# Side-chain swaps in a nanobody against TonB

The target was the energy transducer TonB from *Spirosoma*.

Target sequence: MANRNPEFPGGIDALLAYVDQHSTYPIEAAQAAITGKVFISFIVSKTGDVTNVSVLQGLGYGCDEEAVRLVREMPRWIPGKQNDEYVNVKYTLPVSFGTGN

Starting nanobody (VHH), numbered sequentially rather than by an antibody scheme: QVQLVETGGGLVQAGGSLRLSCAASGRTAFIIIMAWFRQAPGTEREFVALIKDDGSTKYADSVKGRFVISRDNDKNMAYLQMNSLKSEDTAIYYCGASVLLPDGDNVSEPDYDYWGQGTQVTVSS

Folding the sequences together gives this model.
């Protein structure tokens, strides 16, 4: 049985679209002209649930909280498989605030 | 949503140098790692070098000391400077990008979410 990585519903392009569509630039960050990335760590569990959400590297000004919310509110993923068993997989995802990209 | 285009391949004599470029476009703010892999005929794609968003790098043992990876964040470019080229370096070189970074050493093909179409490097003796 071939191994499979976890998959956000609709694949990687859908994940990036989700982040773009559901991200809000906090007013405190906008007022301070804060730009950059928040790096979020999380686990996609054996059942596809997003768990263990934490900030690895933050920006402050409300950005960290917004990035955490956005990851916690993700739909259930298709879980990963290794050697015909469902597995937990840990990821890091950047969430950008400020100027485009 | 991320496109990668490699340039700079070509024919070069053994002992020579070549510089590859990888231009990223689209949703580039998501890119954590840019990497180079290569594939010779009849082989699997193998890791060459990576550079992370924080500037840290990693190299395959076979190229260490001869190849240098670098990046230009403003232009969304990664470069591979290849010096002291050998016939064994002949391959198609692929640029990869990771936007969803799994734990691990990041040297495996499945760790990368987007790929370019490749550029041929041929080293003649």
């Amino acid at each position: 049985m071939a191994n499979r990585n976890p998959e956000f519903p609709g694949g990687i392009d859908a994940l990036l679209a989700y982040v773009d569509q559901h991200s809000t630039y906090p007013i405190e960050a906008a007022q301070a002209a804060i730009t950059g990335k928040v790096f979020i760590s999380f686990i996609v569990s054996k059942t596809g649930d997003v768990t263990n959400v934490s900030v690895l590297q933050g920006l402050g000004y409300g950005c960290d909280e917004e990035a955490v919310r956005l990851v916690r509110e993700m739909p259930r993923w298709i879980p990963g498989k290794q050697n015909d068993e469902y597995v937990n997989v840990k990821y890091t995802l950047p969430v950008s605030f400020g100027t485009g990209n | 949503q991320v496109q990668l285009v490699e340039t700079g391949g070509g024919l070069v004599q053994a002992g020579g140098s070549l510089r590859l470029s990888c231009a990223a476009s689209g949703r580039t703010a998501f890119i954590i790692i840019m990497a180079w892999f290569r594939q010779a005929p009849g082989t699997e794609r193998e890791f060459v070098a990576l550079i992370k968003d924080d500037g840290s790098t990693k190299y395959a043992d076979s190229v260490k000391g001869r190849f240098v990876i670098s990046r230009d964040n403003d232009k969304n470019m990664a470069y591979l400077q290849m010096n002291s080229l050998k016939s064994e370096d002949t391959a198609i070189y692929y640029c990869g990008a990771s936007v969803l970074l799994p734990d691990g050493d990041n040297v495996s093909e499945p760790d990368y979410d987007y790929w370019g179409q490749g550029t041929q490097v041929t080293v003649s003796s």

All structures and effects on binding described here were computed, and none was tested by experiment.

## Trial 1: L101K/P102L

The CDR3 swaps L101K/P102L left predicted affinity about the same. Binder residue 101 made a backbone-to-backbone hydrogen bond with target T92 as either leucine or lysine, and L102 lay against target Y91 as the proline had. A main-chain bond requires no particular side chain, which may explain the tolerance for lysine. The starting sequence remained the working design.

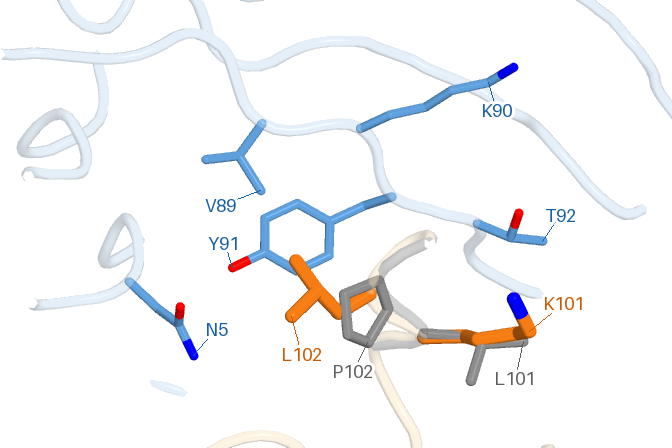
L101K/P102L near target K90, Y91 and T92, with old side chains in gray, new ones in orange and target residues in blue. Throughout, dashed lines are the polar contacts of just the one model drawn; the description keeps to bonds found in a majority of the models.

## Trial 2: R27L/L100W

R27L/L100W gave a far poorer predicted binder and was dropped. In CDR1, R27 had formed a salt bridge with target D20, while in CDR3, L100 had nestled among target I12, L15, W77 and Y91. The variant could not be placed reliably, so its contacts were unknown. Leucine cannot form a salt bridge, and tryptophan may have been too bulky for that hydrophobic pocket.

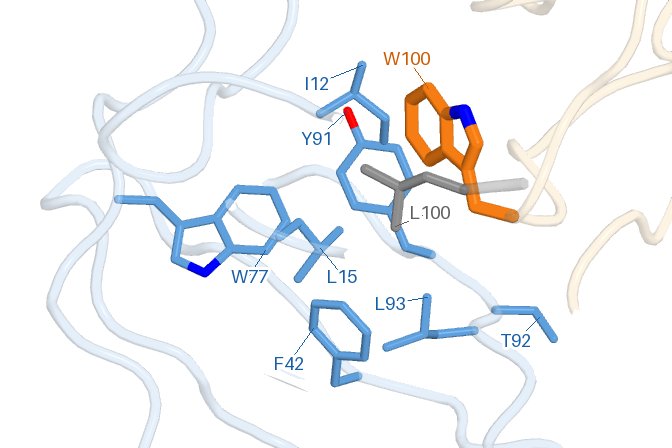
L100W laid onto the earlier design's pose, among target I12, L15, W77 and Y91.

## Trial 3: L100F/D103A

Predicted affinity was much lower with L100F/D103A, so neither swap was kept. The binder's F100 reached target L93 but lost W77. Its D103 had rested against target K90 and shared a backbone hydrogen bond with it, whereas alanine only grazed that residue. An altered pocket fit, a looser hold on the target strand, or both could have been responsible.

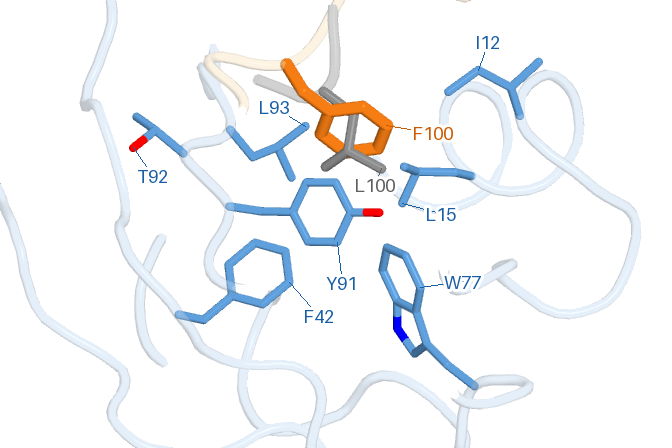
L100F with target I12, L15, W77, Y91 and L93.

## Trial 4: L100I/Y114I

L100I/Y114I was expected to reduce affinity sharply and was set aside. In the pocket, I100 gained target F42 and L93 but lost I12. At the end of CDR3, Y114 had covered target I12 and L16 and hydrogen-bonded to D13, while isoleucine made no stable contact. The binder's Q1 also let go of D13. Both swaps thus appeared to weaken the grip on the target helix carrying I12 and D13.

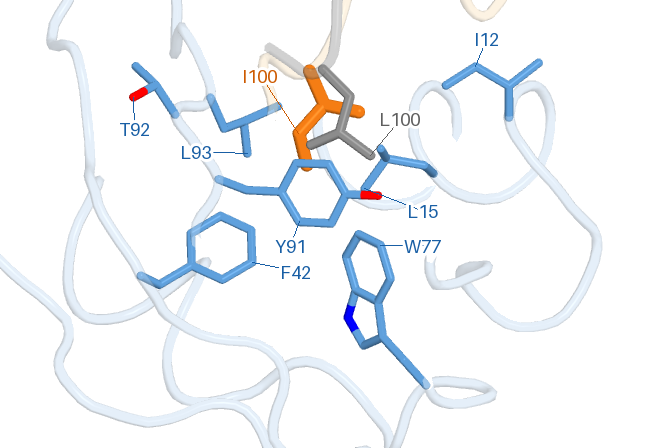
L100I surrounded by target I12, L15, F42, W77, Y91 and L93.

## Trial 5: L100P/Y114K

With L100P/Y114K, predicted affinity was lower, and the working design stood. The binder's P100 lost target I12 and picked up L93. Its K114 still touched target I12 and formed a salt bridge with D13, but no longer reached L16. The new charge pair and some added CDR1 contacts apparently did not make up for the lost packing, or perhaps for proline's constraint on the loop.

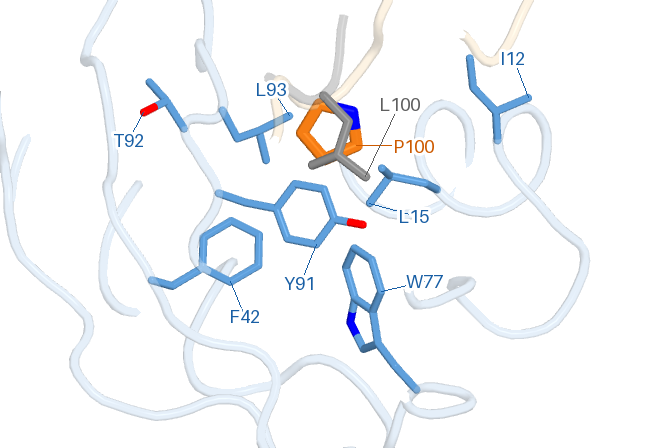
L100P beside target I12, L15, W77, Y91 and L93.

## Trial 6: R27Q/L100Y

R27Q/L100Y was expected to hurt considerably and was not adopted. The binder's Q27 touched target L16 but replaced the salt bridge to D20 with a hydrogen bond. Y100 kept the leucine's pocket partners and added target L93, while binder I32 lost target T92. Touching more pocket residues need not mean fitting better: the ring may have crowded the site, or its hydroxyl may have been costly to bury.

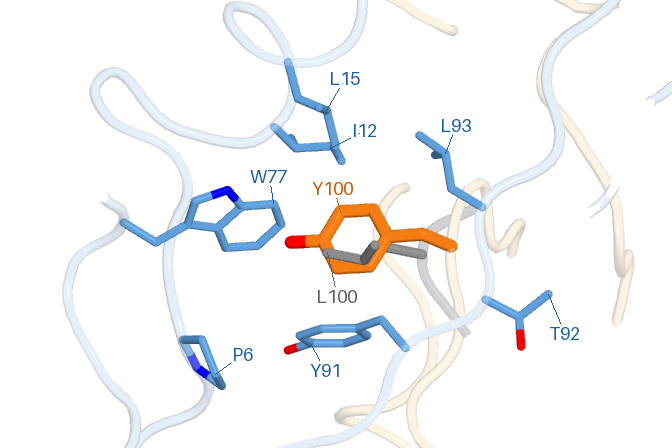
L100Y near target P6, I12, L15, W77 and Y91.

## Trial 7: A29Q/L101F

A29Q/L101F made a poorer predicted binder and was discarded. In CDR1, residue 29 retained its backbone hydrogen bond to target K37 but shifted its packing from target N101 to S96. Binder F101 preserved the main-chain bond to target T92, yet nearby D103 lost its own to K90. That disturbance along the strand may have outweighed the extra helix contacts made by binder R27 and F30.

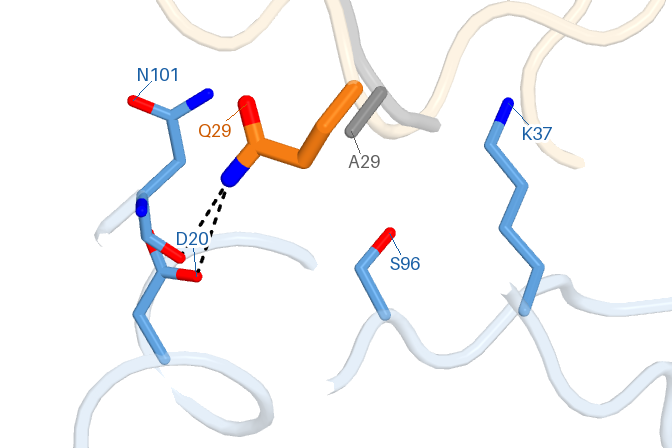
A29Q with target D20, K37, S96 and N101.

## Trial 8: D53N/D113S

Predicted affinity fell with D53N/D113S, leaving the working design unchanged. In CDR2, D53 had formed a salt bridge with target K37, whereas neutral asparagine merely brushed F39. In CDR3, S113 contacted target I12 as the aspartate had. One plausible reading was that position 53 gave up a charge pair and gained little in return.

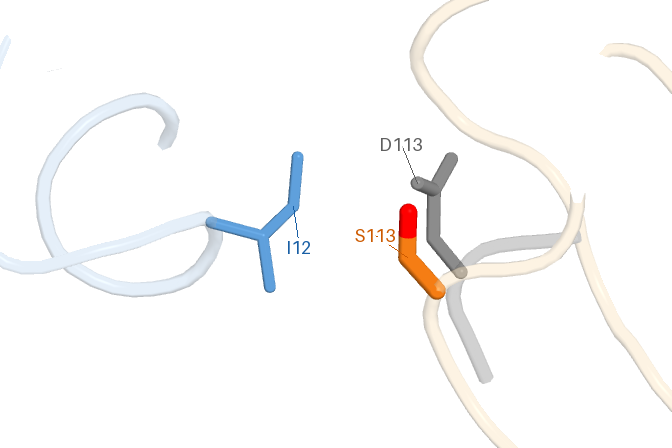
D113S next to target I12.

## Trial 9: A29S/P110S

A29S/P110S was expected to enhance affinity, and the variant became the working design. The binder's S29 kept the backbone hydrogen bond to target K37 and the contact with target N101. In CDR3, S110 kept the backbone hydrogen bond to target N5. These unchanged contacts did not explain the gain, and neither serine could be credited alone.

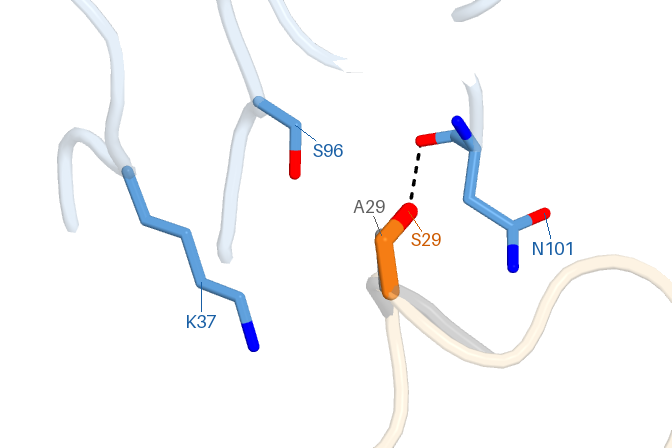
A29S beside target K37, S96 and N101.

## Trial 10: S29Y/L100Y

Against the new working design, S29Y/L100Y was a much poorer predicted binder and was dropped. Binder Y29 added a hydrogen bond to target D20 and leaned on T99 instead of N101. In the pocket, where leucine by now also reached target F42, Y100 lost both F42 and W77 while gaining L93. As in trial 6, tyrosine seemed ill-suited there, though a second swap again clouded the cause.

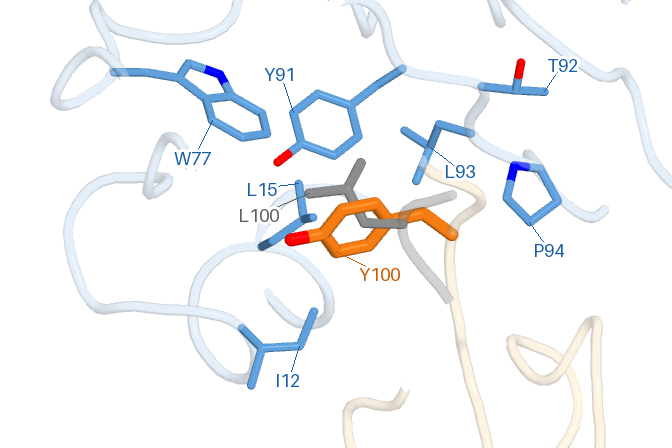
L100Y among target I12, L15, W77, Y91 and L93.

## Trial 11: D53L/D113N

Predicted affinity was higher with D53L/D113N, and both swaps were carried forward. Binder D53, by this point without its salt bridge, had only skimmed target F39, whereas leucine settled against the ring. N113 maintained contact with target I12, and binder S29 lost its backbone bond to K37. A nonpolar side chain on an aromatic surface offered a likely benefit that asparagine had not supplied in trial 8, although N113 may also have contributed.

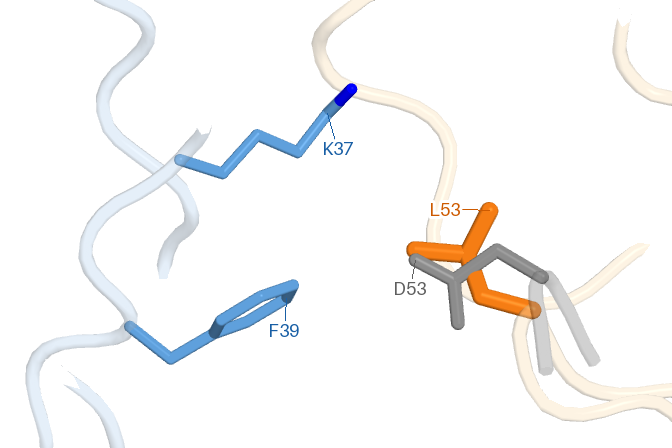
D53L with target K37 and F39.

## Trial 12: L101A/N113R

L101A/N113R was expected to reduce affinity greatly and was not kept. Binder A101 lost the backbone bond to target T92, R113 scarcely reached target I12, and Y114 lost its hydrogen bond to target D13. Leucine, lysine and phenylalanine at 101 had all preserved the T92 bond, so a larger side chain may have helped position the backbone. Alternatively, arginine may have displaced the loop.

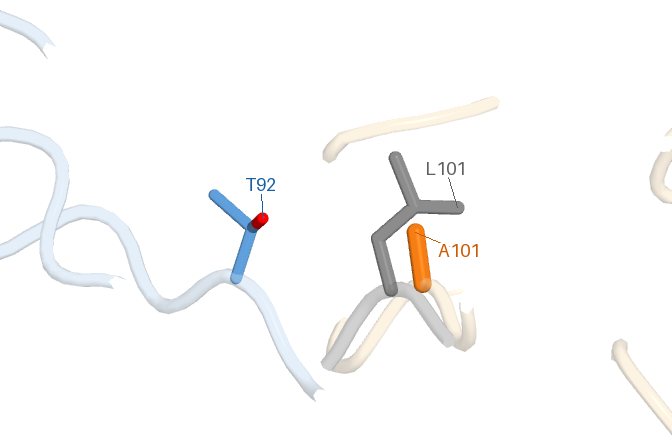
L101A alongside target T92.

## Trial 13: L100I/D103Y

L100I/D103Y produced a far poorer predicted binder, and the working design stayed as it was. Binder I100 held on to target F42, W77 and Y91 but lost I12, L15 and L93. Y103 retained the backbone bond to target K90 without the accompanying packing. Isoleucine matches leucine in size but branches closer to the backbone, and its loss of I12 here and in trial 4 suggested that shape mattered.

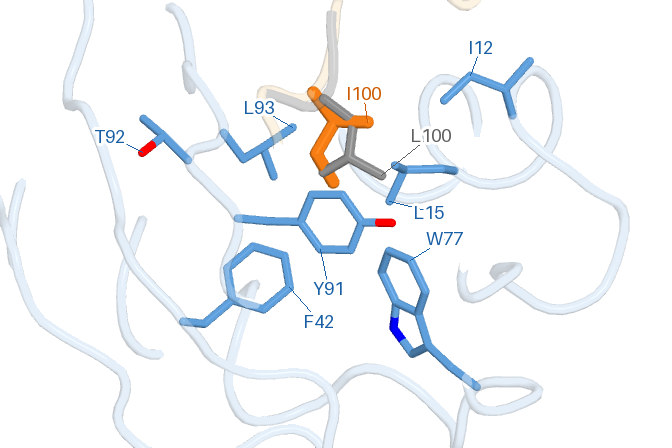
L100I with target I12, L15, F42, W77, Y91 and L93.

## Trial 14: S29N/I32T

Predicted affinity dropped steeply with the CDR1 swaps S29N/I32T, which were set aside. Binder N29 regained the backbone bond to target K37 but left target N101. I32 had spanned target T92 and P94, whereas the smaller, more polar threonine reached only P94. Binder L100 also lost target F42. Reduced hydrophobic cover of the target's strands was a possible cause.

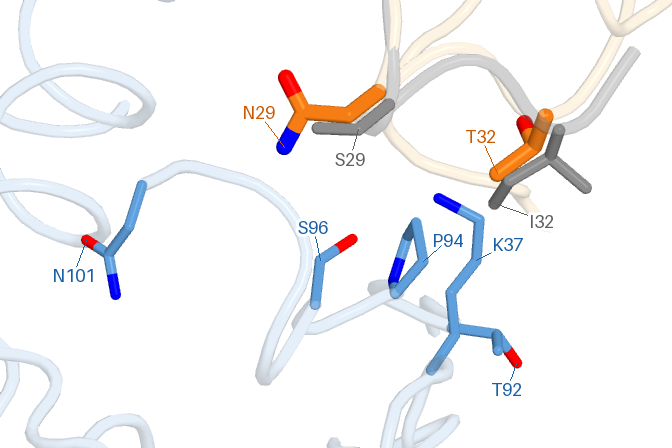
S29N/I32T near target K37, T92, P94 and N101.

## Trial 15: I32L/N113R

I32L/N113R was expected to hurt badly and was discarded. Binder I32 had contacted target T92 and P94, and N113 had touched I12, but the variant's placement was too uncertain to interpret. Arginine at 113 had also accompanied the large decline in trial 12. That made it a suspect without clearing the change of branching at 32.

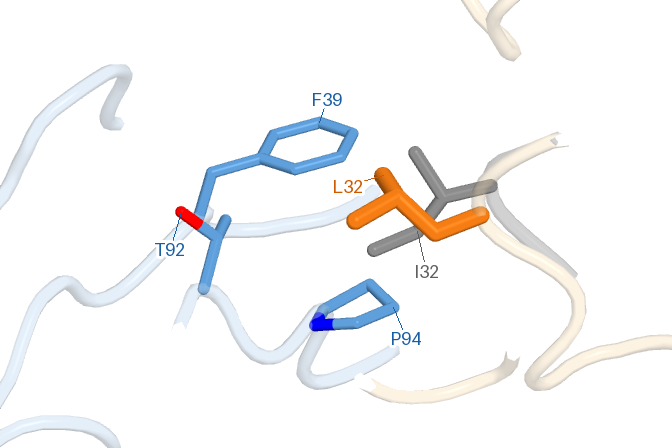
I32L beside target F39, T92 and P94.

## Trial 16: D103N/S110Y

D103N/S110Y gave a poorer predicted binder and was not carried forward. Binder N103 preserved both the backbone bond and the packing with target K90, and Y110 preserved the backbone bond to target N5. The contacts therefore left the decline unexplained, although removing a negative charge near a lysine could have played a part.

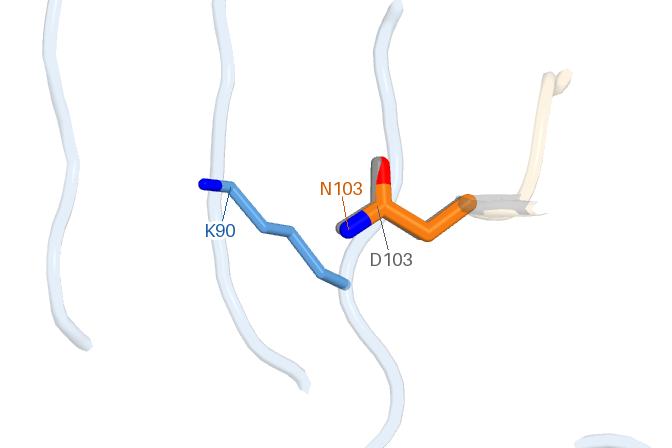
D103N next to target K90.

## Trial 17: S29A/N113D

S29A/N113D, which restored two starting residues, lowered predicted affinity, so S29 and N113 stayed. Binder A29 still touched target N101, and D113 still touched target I12, but L100 lost target F42 and L93. The effect may have been indirect, through the seating of that leucine. The result supported at least one of the earlier swaps at these positions without showing which.

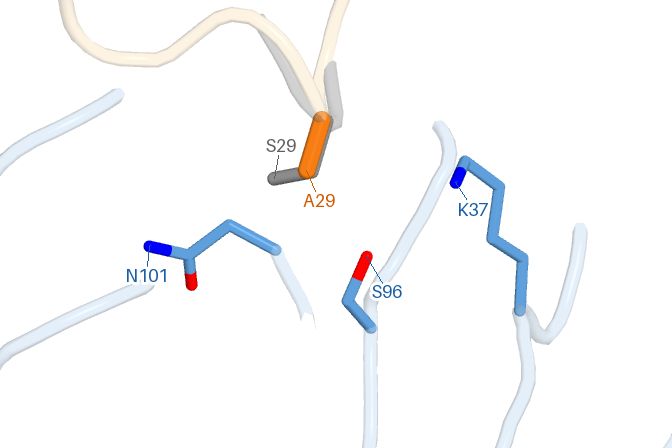
S29A with target K37, S96 and N101.

## Trial 18: S98I/D103E

S98I/D103E was expected to help, and both CDR3 swaps entered the working design. Residue 98 had no consistent target contact before or after, and E103 kept the backbone bond and packing with target K90. Elsewhere, binder R27 gained target L16 and A17, and S29 recovered its backbone bond to K37. Glutamate's longer reach may have suited the lysine, or isoleucine may have steadied the loop, but the two effects were not separated.

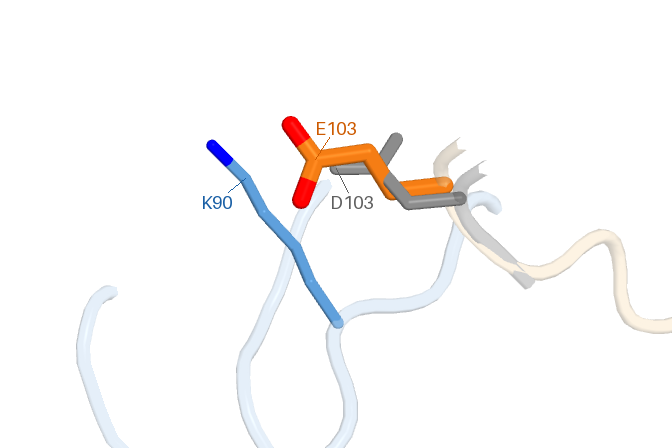
D103E alongside target K90.

## The final design

The best design carried A29S/D53L/S98I/D103E/P110S/D113N. It was a far better predicted binder than the start, and its interface was modeled with confidence.

Final sequence: QVQLVETGGGLVQAGGSLRLSCAASGRTSFIIIMAWFRQAPGTEREFVALIKLDGSTKYADSVKGRFVISRDNDKNMAYLQMNSLKSEDTAIYYCGAIVLLPEGDNVSESDYNYWGQGTQVTVSS

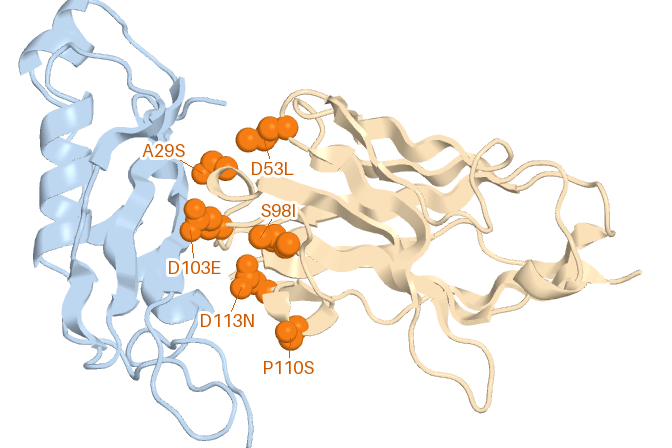
The whole final complex, with the target in pale blue, the binder in pale orange and side chains that differ from the start as orange spheres.

## What this target wants from a binder

Because swaps always came in pairs, preferences at single positions were inferences. The predictions most consistently favored leucine at binder position 100, in the pocket formed by target I12, L15, F42, W77, Y91 and L93. Every variant with an aromatic residue, isoleucine or proline there fared worse.

Along the target helix, they favored hydrophobic cover combined with polar partners for the aspartates. Binder R27 paired with target D20, and Y114 covered I12 and L16 while hydrogen-bonding to D13. Binder F30 and V99 added packing but were never varied.

Along the target strands, the favored designs kept backbone bonds from binder 101 and 103 to target T92 and K90, with a sizable side chain at 101 and an acidic one at 103. They also placed binder I32 against target P94 and L53 against target F39.

The best predicted combination further included serines at binder 29 and 110, asparagine at 113 and isoleucine at 98. The predictions argued against side chains larger than serine at 29, tyrosine at 110, arginine at 113, alanine at 101 and loss of charge at 27 or 103, and against the replacements tried for I32, L100 and Y114.